# Binder swaps across the helix, loop and strand face of an FBD domain-containing protein

## The covered surface

The binder covered a mixed face of the target, an FBD domain-containing protein from the *Fusarium incarnatum-equiseti* species complex. Helical residues lined one side, strand residues formed the middle, and a flexible-looking loop closed the far edge. The binder was a 94-residue minibinder that met this face with two short strands, three helices and the loops between them.

Target sequence: MIFDHIDDILALPRQVLEKIWYFIFNFGDVGYDAKNGARDVTNEAIIRLAKALPNLRTVSLPSADKVGDEGFLALISNCPNLKLLEITPGSRSSSVTKITGKALDAFCAHLEWAPGLKQILIKNDESNKEFMKSVRELSKQREKLVVTLLKR

Starting binder sequence: MRFELAPFIVPPDELPALREQADRIAAEVREHGGTATIRIDDDDATVRGRLTGRSKAEVRRSLRAVARVFLRGQDFTEAEIELVFEVLSIFRDD

Backbone model:
Amino acid sequence: MIFDHIDDILALPRQVLEKIWYFIFNFGDVGYDAKNGARDVTNEAIIRLAKALPNLRTVSLPSADKVGDEGFLALISNCPNLKLLEITPGSRSSSVTKITGKALDAFCAHLEWAPGLKQILIKNDESNKEFMKSVRELSKQREKLVVTLLKR
Amino acid sequence: MRFELAPFIVPPDELPALREQADRIAAEVREHGGTATIRIDDDDATVRGRLTGRSKAEVRRSLRAVARVFLRGQDFTEAEIELVFEVLSIFRDD
């Protein structure tokens, strides 16, 4: 179902896809069936999206319980104009995003990826020392980047 | 019948442009017979939105009006906008 929405986007002509700056997965109640949301979005779907939409500036994936390191890396490596990236879990899902320090370390190794990125919003455990080491190193390397860890 | 946006955060330097678009969105939705409420919280840069209407068709017309404002702001031509509405199922009347 959620894949049908990404497949719909990917059916657009390339010249239209190249104009898309924002991909925000929002959902709401439209009567009987509020099925749209990032809960069903997978790493594989995000990889396809990132490769098709190279000029994305903002990606917001609330309730993205299934998106982890692979999706994160696909976005930052394929979308050089990216400015804001939100990948946060649902209120009723696991307490943390599936993104680990490994993805942040890979980002540190690639200064050319998303050079204008200003904000990453994710949720993770601040007591995880290995993850927090990666966050600190990334923030040190990229002074204009804020990594926001959602606790709420 | 209503369609609500999940709250999302925008870069603070984009807030002034978004406020201008919110005014245009409200006007465009009213022109098509709907009601749009867009709230922007300056303290945390959070955007909340709601579209209401009497039917699914009326809400979808309002959703297309919202999308037109955003797509025009990104220099989409009217032909490109109509193609988006034809292709994406969220905009089609089913």

In the starting pose, binder V84 and V87 rested on target L12, while E80 formed a salt bridge with target K19. Binder Q74 and F76 covered the neighbouring stretch from target V16 to Y22. Binder F3 reached the target loop at G28 and V30, I9 met target L121, and P11 met target L84. The tail residues L88 and S89 sat at target D8.

Every complex and every affinity change described here was computed, not measured: a structure prediction model judged the interface of each mutant. Each mutant was built on the working design, meaning the best one so far.

## The first strand, the helices and the K19 patch

The first mutant combined E4D + L18R + F76M. It was expected to enhance affinity and became the working design. On strand 1, E4 had paired with target G28 through its backbone, whereas D4 lay against target K35. On helix 1, L18 had no steady partner, and R18 made only slight contact with target Y22. In the loop before helix 3, M76 kept F76's contacts with target V16 and K19 and added I20. Methionine's long, nonpolar side chain probably suited that patch, but the three swaps were not separated.

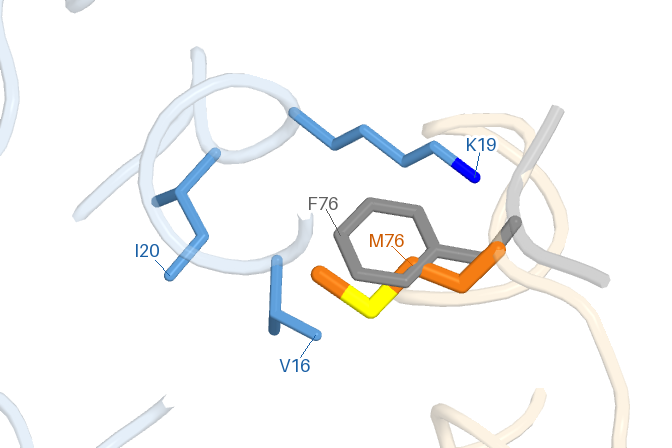
F76M beside target residues V16, K19 and I20, with the old side chain in gray, the new one in orange and the target's residues in blue. In every panel, a dashed line is a polar contact in that particular model; the discussion ignores those that don't recur across predictions.

The next mutant carried D4L + F70Y + L88I. Affinity was expected to stay about the same, so the working design was kept. L4 gave up target K35 for a faint contact with target F27. On helix 2, F70 had rested on target Y22, but Y70 held no steady contact. In the tail, I88 still met target D8 and I9, probably because isoleucine is as nonpolar as leucine and similar in size. Binder A6 also lost its backbone H-bond to target N26.

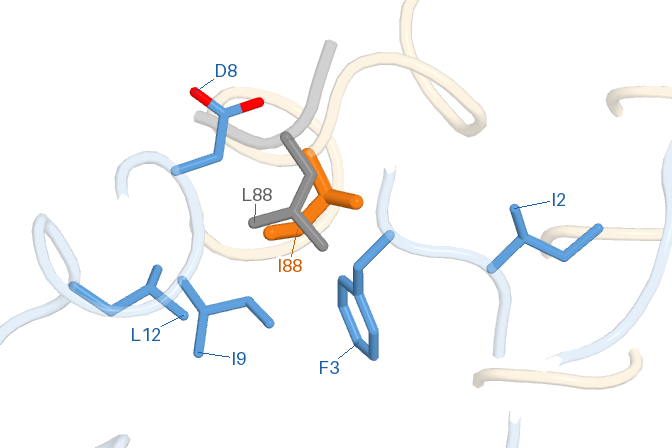
L88I with target residues I2, F3, D8, I9 and L12.

V84W + I90L followed, and this mutant too was expected to leave affinity roughly unchanged; it was not carried forward. On helix 3, V84 had touched only target L12, while W84 spread over target I9, L12, V16 and I20. In the tail, I90 had lain against target F27, and L90 merely grazed target V30. Binder D4 lost target K35 and M76 lost target I20, so the large tryptophan's gains may have been offset elsewhere.

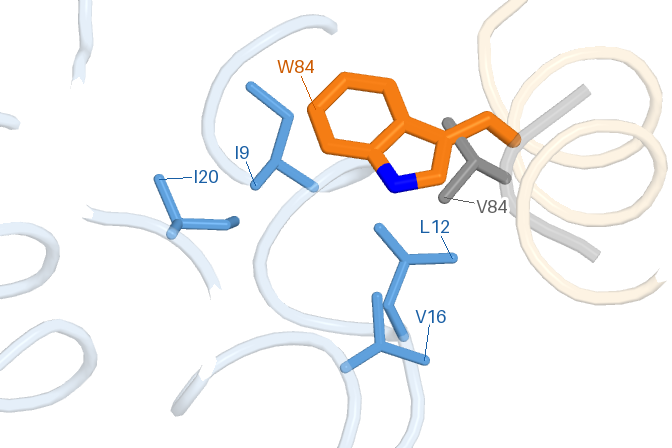
V84W with target residues I9, L12, V16 and I20.

## The edge strands and the K19 contact

The next mutant joined F3L + A6P + I9L. No real change in affinity was expected, and the working design stood. F3 had covered target F27, G28 and V30, but L3 made only light contact with target V30 and G31. A6 had formed a backbone H-bond to target N26; P6 lost it and sat against target I24 and F25. On strand 2, L9 kept I9's contact with target L121, as might be expected of two nonpolar side chains of similar size. The contacts do not explain why the other losses carried no predicted cost.

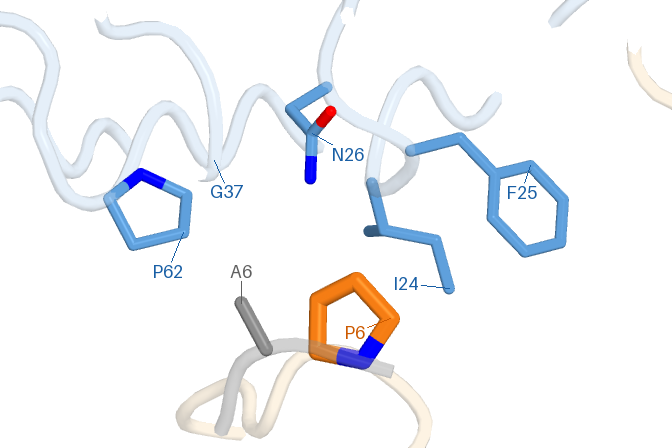
A6P with target residues I24, F25, N26, G37 and P62.

R18Y + E80S came next, a mutant expected to reduce affinity sharply, and it was set aside. The model no longer placed the binder dependably, so the new side chains had no contacts worth reading. Before the swaps, R18 had only brushed target Y22, while E80, on helix 3, lay against target V16 and K19 and formed a salt bridge with K19. Serine carries no charge to replace that bridge, which may account for much of the loss, although the two swaps were tested together.

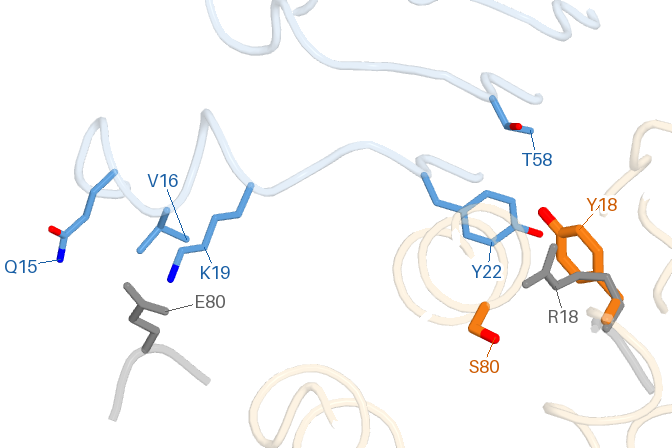
E80S and R18Y, with the mutant laid onto the earlier design's pose, near target residues Q15, V16, K19, Y22 and T58.

## The D33 contact and the tail

The mutant with R2L + L88F + I90L was expected to reduce affinity, and it was not kept. R2, on strand 1, had formed a salt bridge with target D33; L2 had only a weak contact with target D29. F88 held on to target I9 but lost D8, and L90 lost I90's contact with target F27. The binder also shifted in its pose. Phenylalanine's greater bulk may have fitted poorly at position 88, but the trio does not single it out.

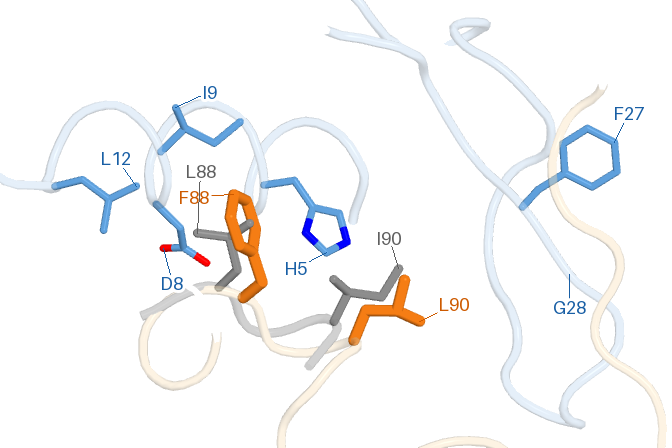
L88F and I90L with target residues H5, D8, I9, L12, F27 and G28.

With R2T + F70W, affinity was expected to hold about level, and the working design did not change. T2 lost the salt bridge with target D33 and found no steady partner. W70 stayed against target Y22, plausibly because it, too, is a nonpolar aromatic. Binder R18 gained an H-bond to target Y22, while D4 lost target K35.

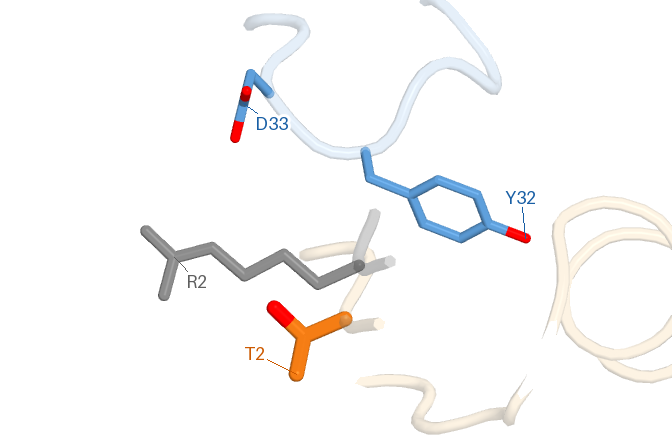
R2T with target residues Y32 and D33.

V87H + L88G was likewise expected to make little difference to affinity, and it went no further. V87, on helix 3, had rested on target L12. H87 kept that contact, touched target A11 and formed an H-bond to A11's backbone. G88, with no side chain to speak of, retained only slight contact with target F3 and D8. Histidine's new polar contact may have made up for what glycine gave away.

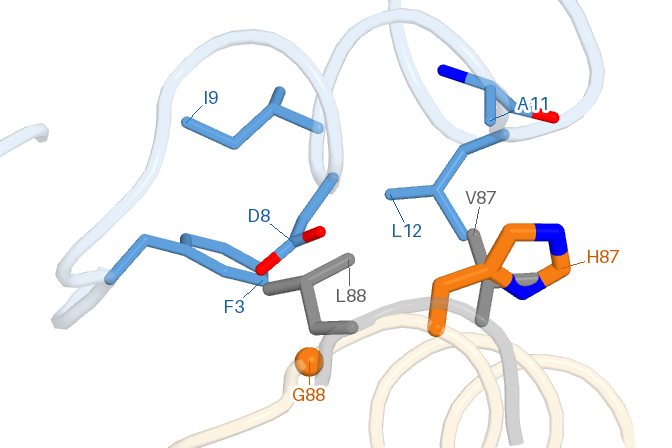
V87H and L88G with target residues F3, D8, I9, A11 and L12.

## The F27 loop and the W21 edge

The F3Y + Q74M mutant was expected to enhance affinity and became the working design. In its pose, Y3 lay against target F27 but no longer against G28 or V30. At the end of helix 2, Q74 had used its side chain to form an H-bond to the backbone of target W21. M74 gave up that bond and covered target K19, I20 and W21. A nonpolar side chain probably suits I20 and W21 well, although the pair leaves the credit shared.

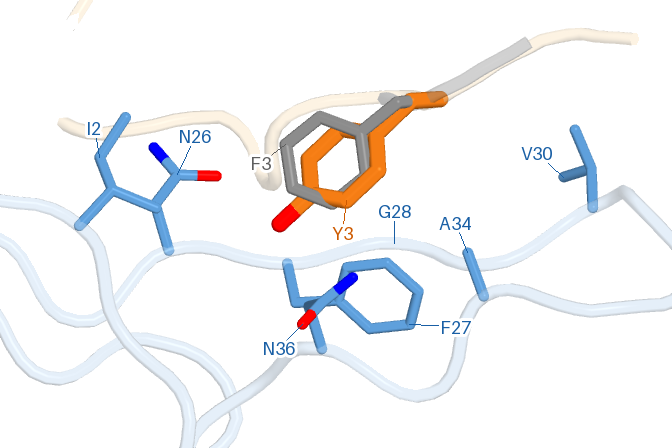
F3Y with target residues I2, N26, F27, G28, V30, A34 and N36.

R2F, tested alone, was expected to leave affinity about where it was, and it was dropped. In this working design R2 had no steady contact with the target, and F2 only skimmed target G31. Elsewhere, binder D4 gained a backbone H-bond to target N26 and R60 a salt bridge with target D29, but Y3 lost target F27. These gains and losses may have cancelled out.

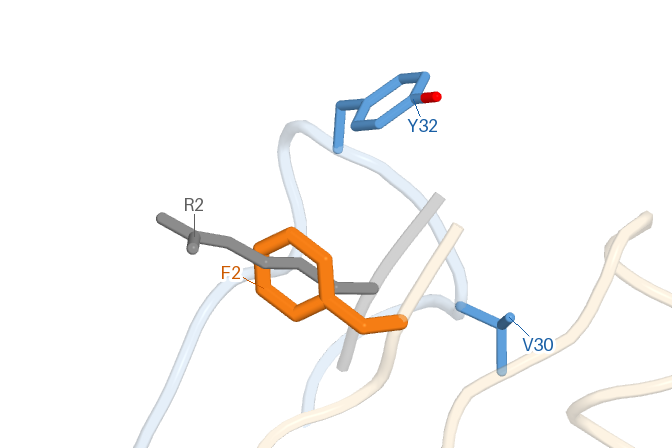
R2F with target residues V30 and Y32.

Y3P + M74Q was expected to reduce affinity severely and was rejected. The binder's placement became unreliable, so neither new side chain could be assigned contacts. Y3 had covered target F27, and M74 had covered target K19, I20 and W21. Glutamine had already been tolerated at position 74 in earlier working designs, so suspicion falls on P3, whose rigid ring lacks tyrosine's aromatic surface. The pair was never split to test this.

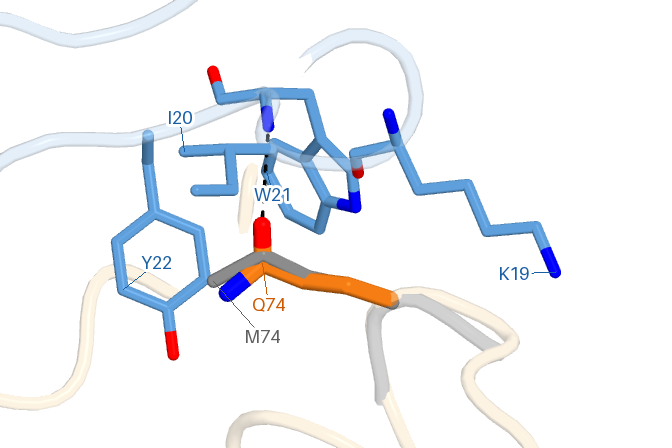
M74Q with target residues K19, I20, W21 and Y22.

## The tail, the strand 1 exit and helix 3

The L88F + F91L mutant was expected to reduce affinity and was left behind. F88 touched target M1 and I9 but lost D8, and L91 lost F91's slight contact with target I2. The pose moved, Y3 came away from target F27, and S89 lost its H-bonds to target D8. The larger ring at position 88 may have pushed the tail out of place, though F91L could have contributed.

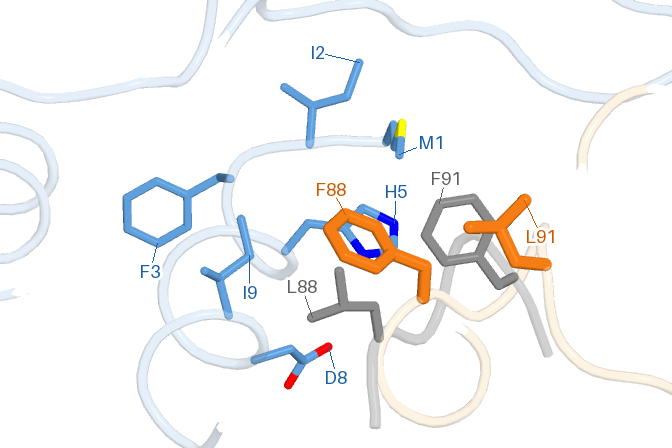
L88F and F91L with target residues M1, I2, F3, H5, D8 and I9.

P7A + D75N + E80L was expected to cause a large drop in affinity and was discarded. Once more the model gave no trustworthy placement. P7, in the loop after strand 1, had made slight contact with target P62, D75 had formed a backbone H-bond to target K19, and E80 had held its salt bridge with K19. Leucine cannot supply the negative charge that bridge needs, a likely factor, but not one this trio isolates.

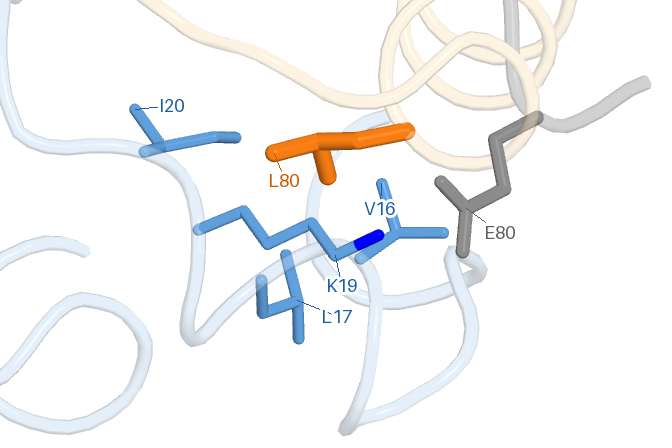
E80L, with the mutant laid onto the earlier design's pose, near target residues V16, L17, K19 and I20.

## Strand 2 at L121 and the K19 corner

I9S, a single swap, was expected to enhance affinity and became the working design. I9 had offered target L121 a nonpolar contact. S9 kept that contact and added a backbone H-bond to target E86, as well as side-chain H-bonds to target E86 and R152. A small polar side chain probably suits this spot because charged residues flank L121. One blemish was that binder R48 now sat near target R152, which has the same charge.

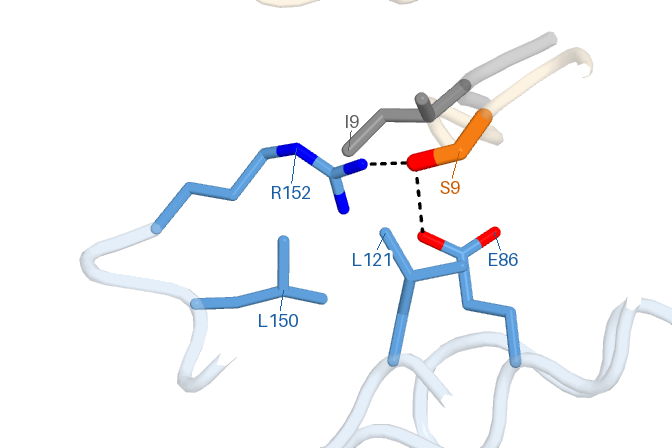
I9S with target residues E86, L121, L150 and R152.

L88V, also made alone, was expected to reduce affinity, so L88 stayed. V88 still touched target D8 and I9, as L88 had. The visible losses were at S9, whose side-chain H-bonds to target E86 and R152 disappeared. Valine is smaller than leucine, but the contacts do not show how a change in the tail reached strand 2.

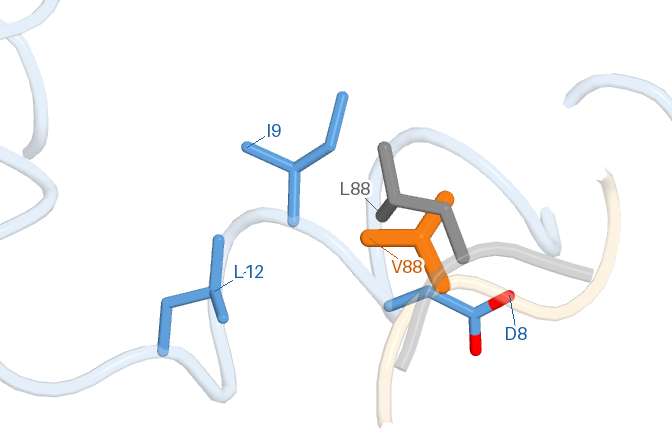
L88V with target residues D8, I9 and L12.

P7Q + D75R was expected to weaken affinity greatly and was not adopted. Q7 exchanged slight contacts with target P62 and R152 for equally slight ones with target I24 and N26. R75 kept D75's backbone H-bond to target K19, but the pose shifted, and A6 lost its backbone H-bond to target N26. R75 brought positive charge close to the positively charged K19, which may have hurt, though P7Q cannot be cleared.

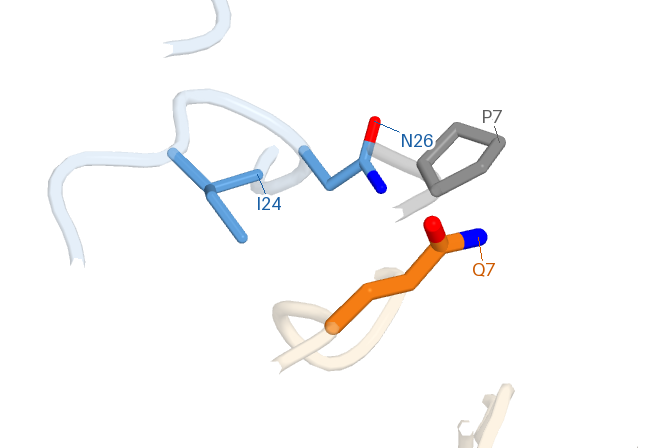
P7Q, with the old binder laid onto the new pose, near target residues I24 and N26.

E80P, on its own, was expected to reduce affinity drastically, and E80 was retained. In this working design, E80 formed an H-bond to target Q15 and a salt bridge with target K19, and lay against target V16. With P80, no reliable pose emerged. Proline is uncharged and cannot replace the salt bridge, which probably explains part of the loss.

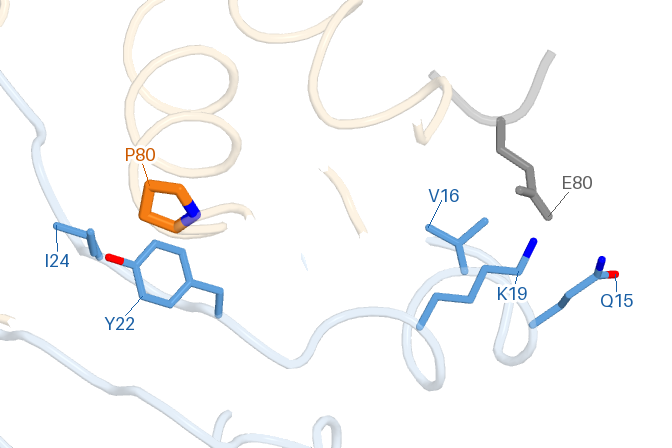
E80P, with the mutant laid onto the earlier design's pose, near target residues Q15, V16, K19, Y22 and I24.

## The turn beside L84

P11L was expected to enhance affinity and was carried forward. P11, in the loop before helix 1, had rested on target K83 and L84. L11 kept L84 and exchanged K83 for target K118. Leucine's longer nonpolar side chain probably covers L84 and the carbon chain of K118 more fully.

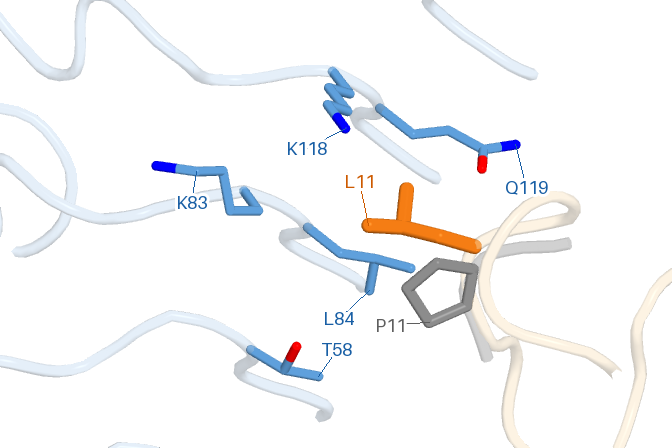
P11L with target residues T58, K83, L84, K118 and Q119.

## The finished interface

The P11L mutant was the best design overall. It differed from the start by F3Y, E4D, I9S, P11L, L18R, Q74M and F76M, and was expected to bind far more tightly than the starting design.

Final binder sequence: MRYDLAPFSVLPDELPARREQADRIAAEVREHGGTATIRIDDDDATVRGRLTGRSKAEVRRSLRAVARVFLRGMDMTEAEIELVFEVLSIFRDD

In its confidently predicted pose, Y3 formed side-chain H-bonds to the backbone of target N26, F27 and G28. S9 kept its H-bonds to target E86 and R152, and E80 its salt bridge with target K19. R2 again paired with target D33, although D4 sat uncomfortably near that same negative charge.

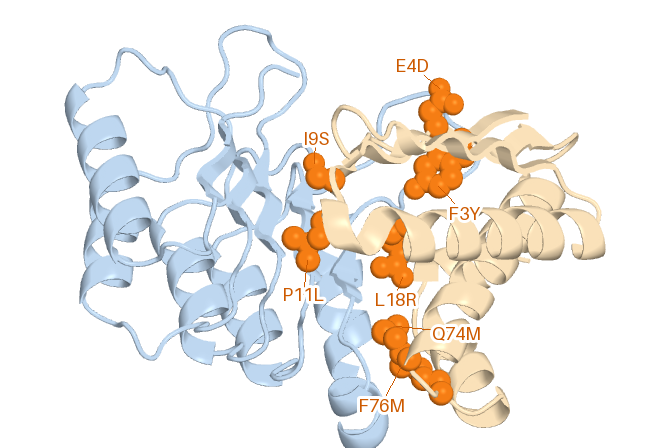
The whole final complex, with the target in pale blue, the binder in pale orange and the side chains that differ from the start as orange spheres.

## What this target wants from a binder

The predictions most clearly favor glutamate at position 80, facing target K19. Serine, leucine and proline there all came with large predicted losses, and proline did so alone. Position 9 favors a small polar residue, serine, between target L121, E86 and R152, and position 11 favors leucine against target L84 and K118. Both of those swaps were tested singly.

Position 88 favors leucine at target D8 and I9. Valine alone was predicted to be worse, and phenylalanine appeared in two weaker mutants. Isoleucine and glycine passed without predicted cost, but only alongside other swaps.

Other preferences are less certain. Methionine at positions 74 and 76 suits the nonpolar patch around target I20, and tyrosine at position 3 suits the F27 loop, but each arrived in a group. Proline at position 3 is best avoided, as are changes to P7 and D75, though these too were only tested in combination. Position 2 looks forgiving: phenylalanine alone made no predicted difference. Helix 3 should keep a nonpolar face toward target L12, where neither V84W nor V87H, each tested in a pair, brought a predicted gain.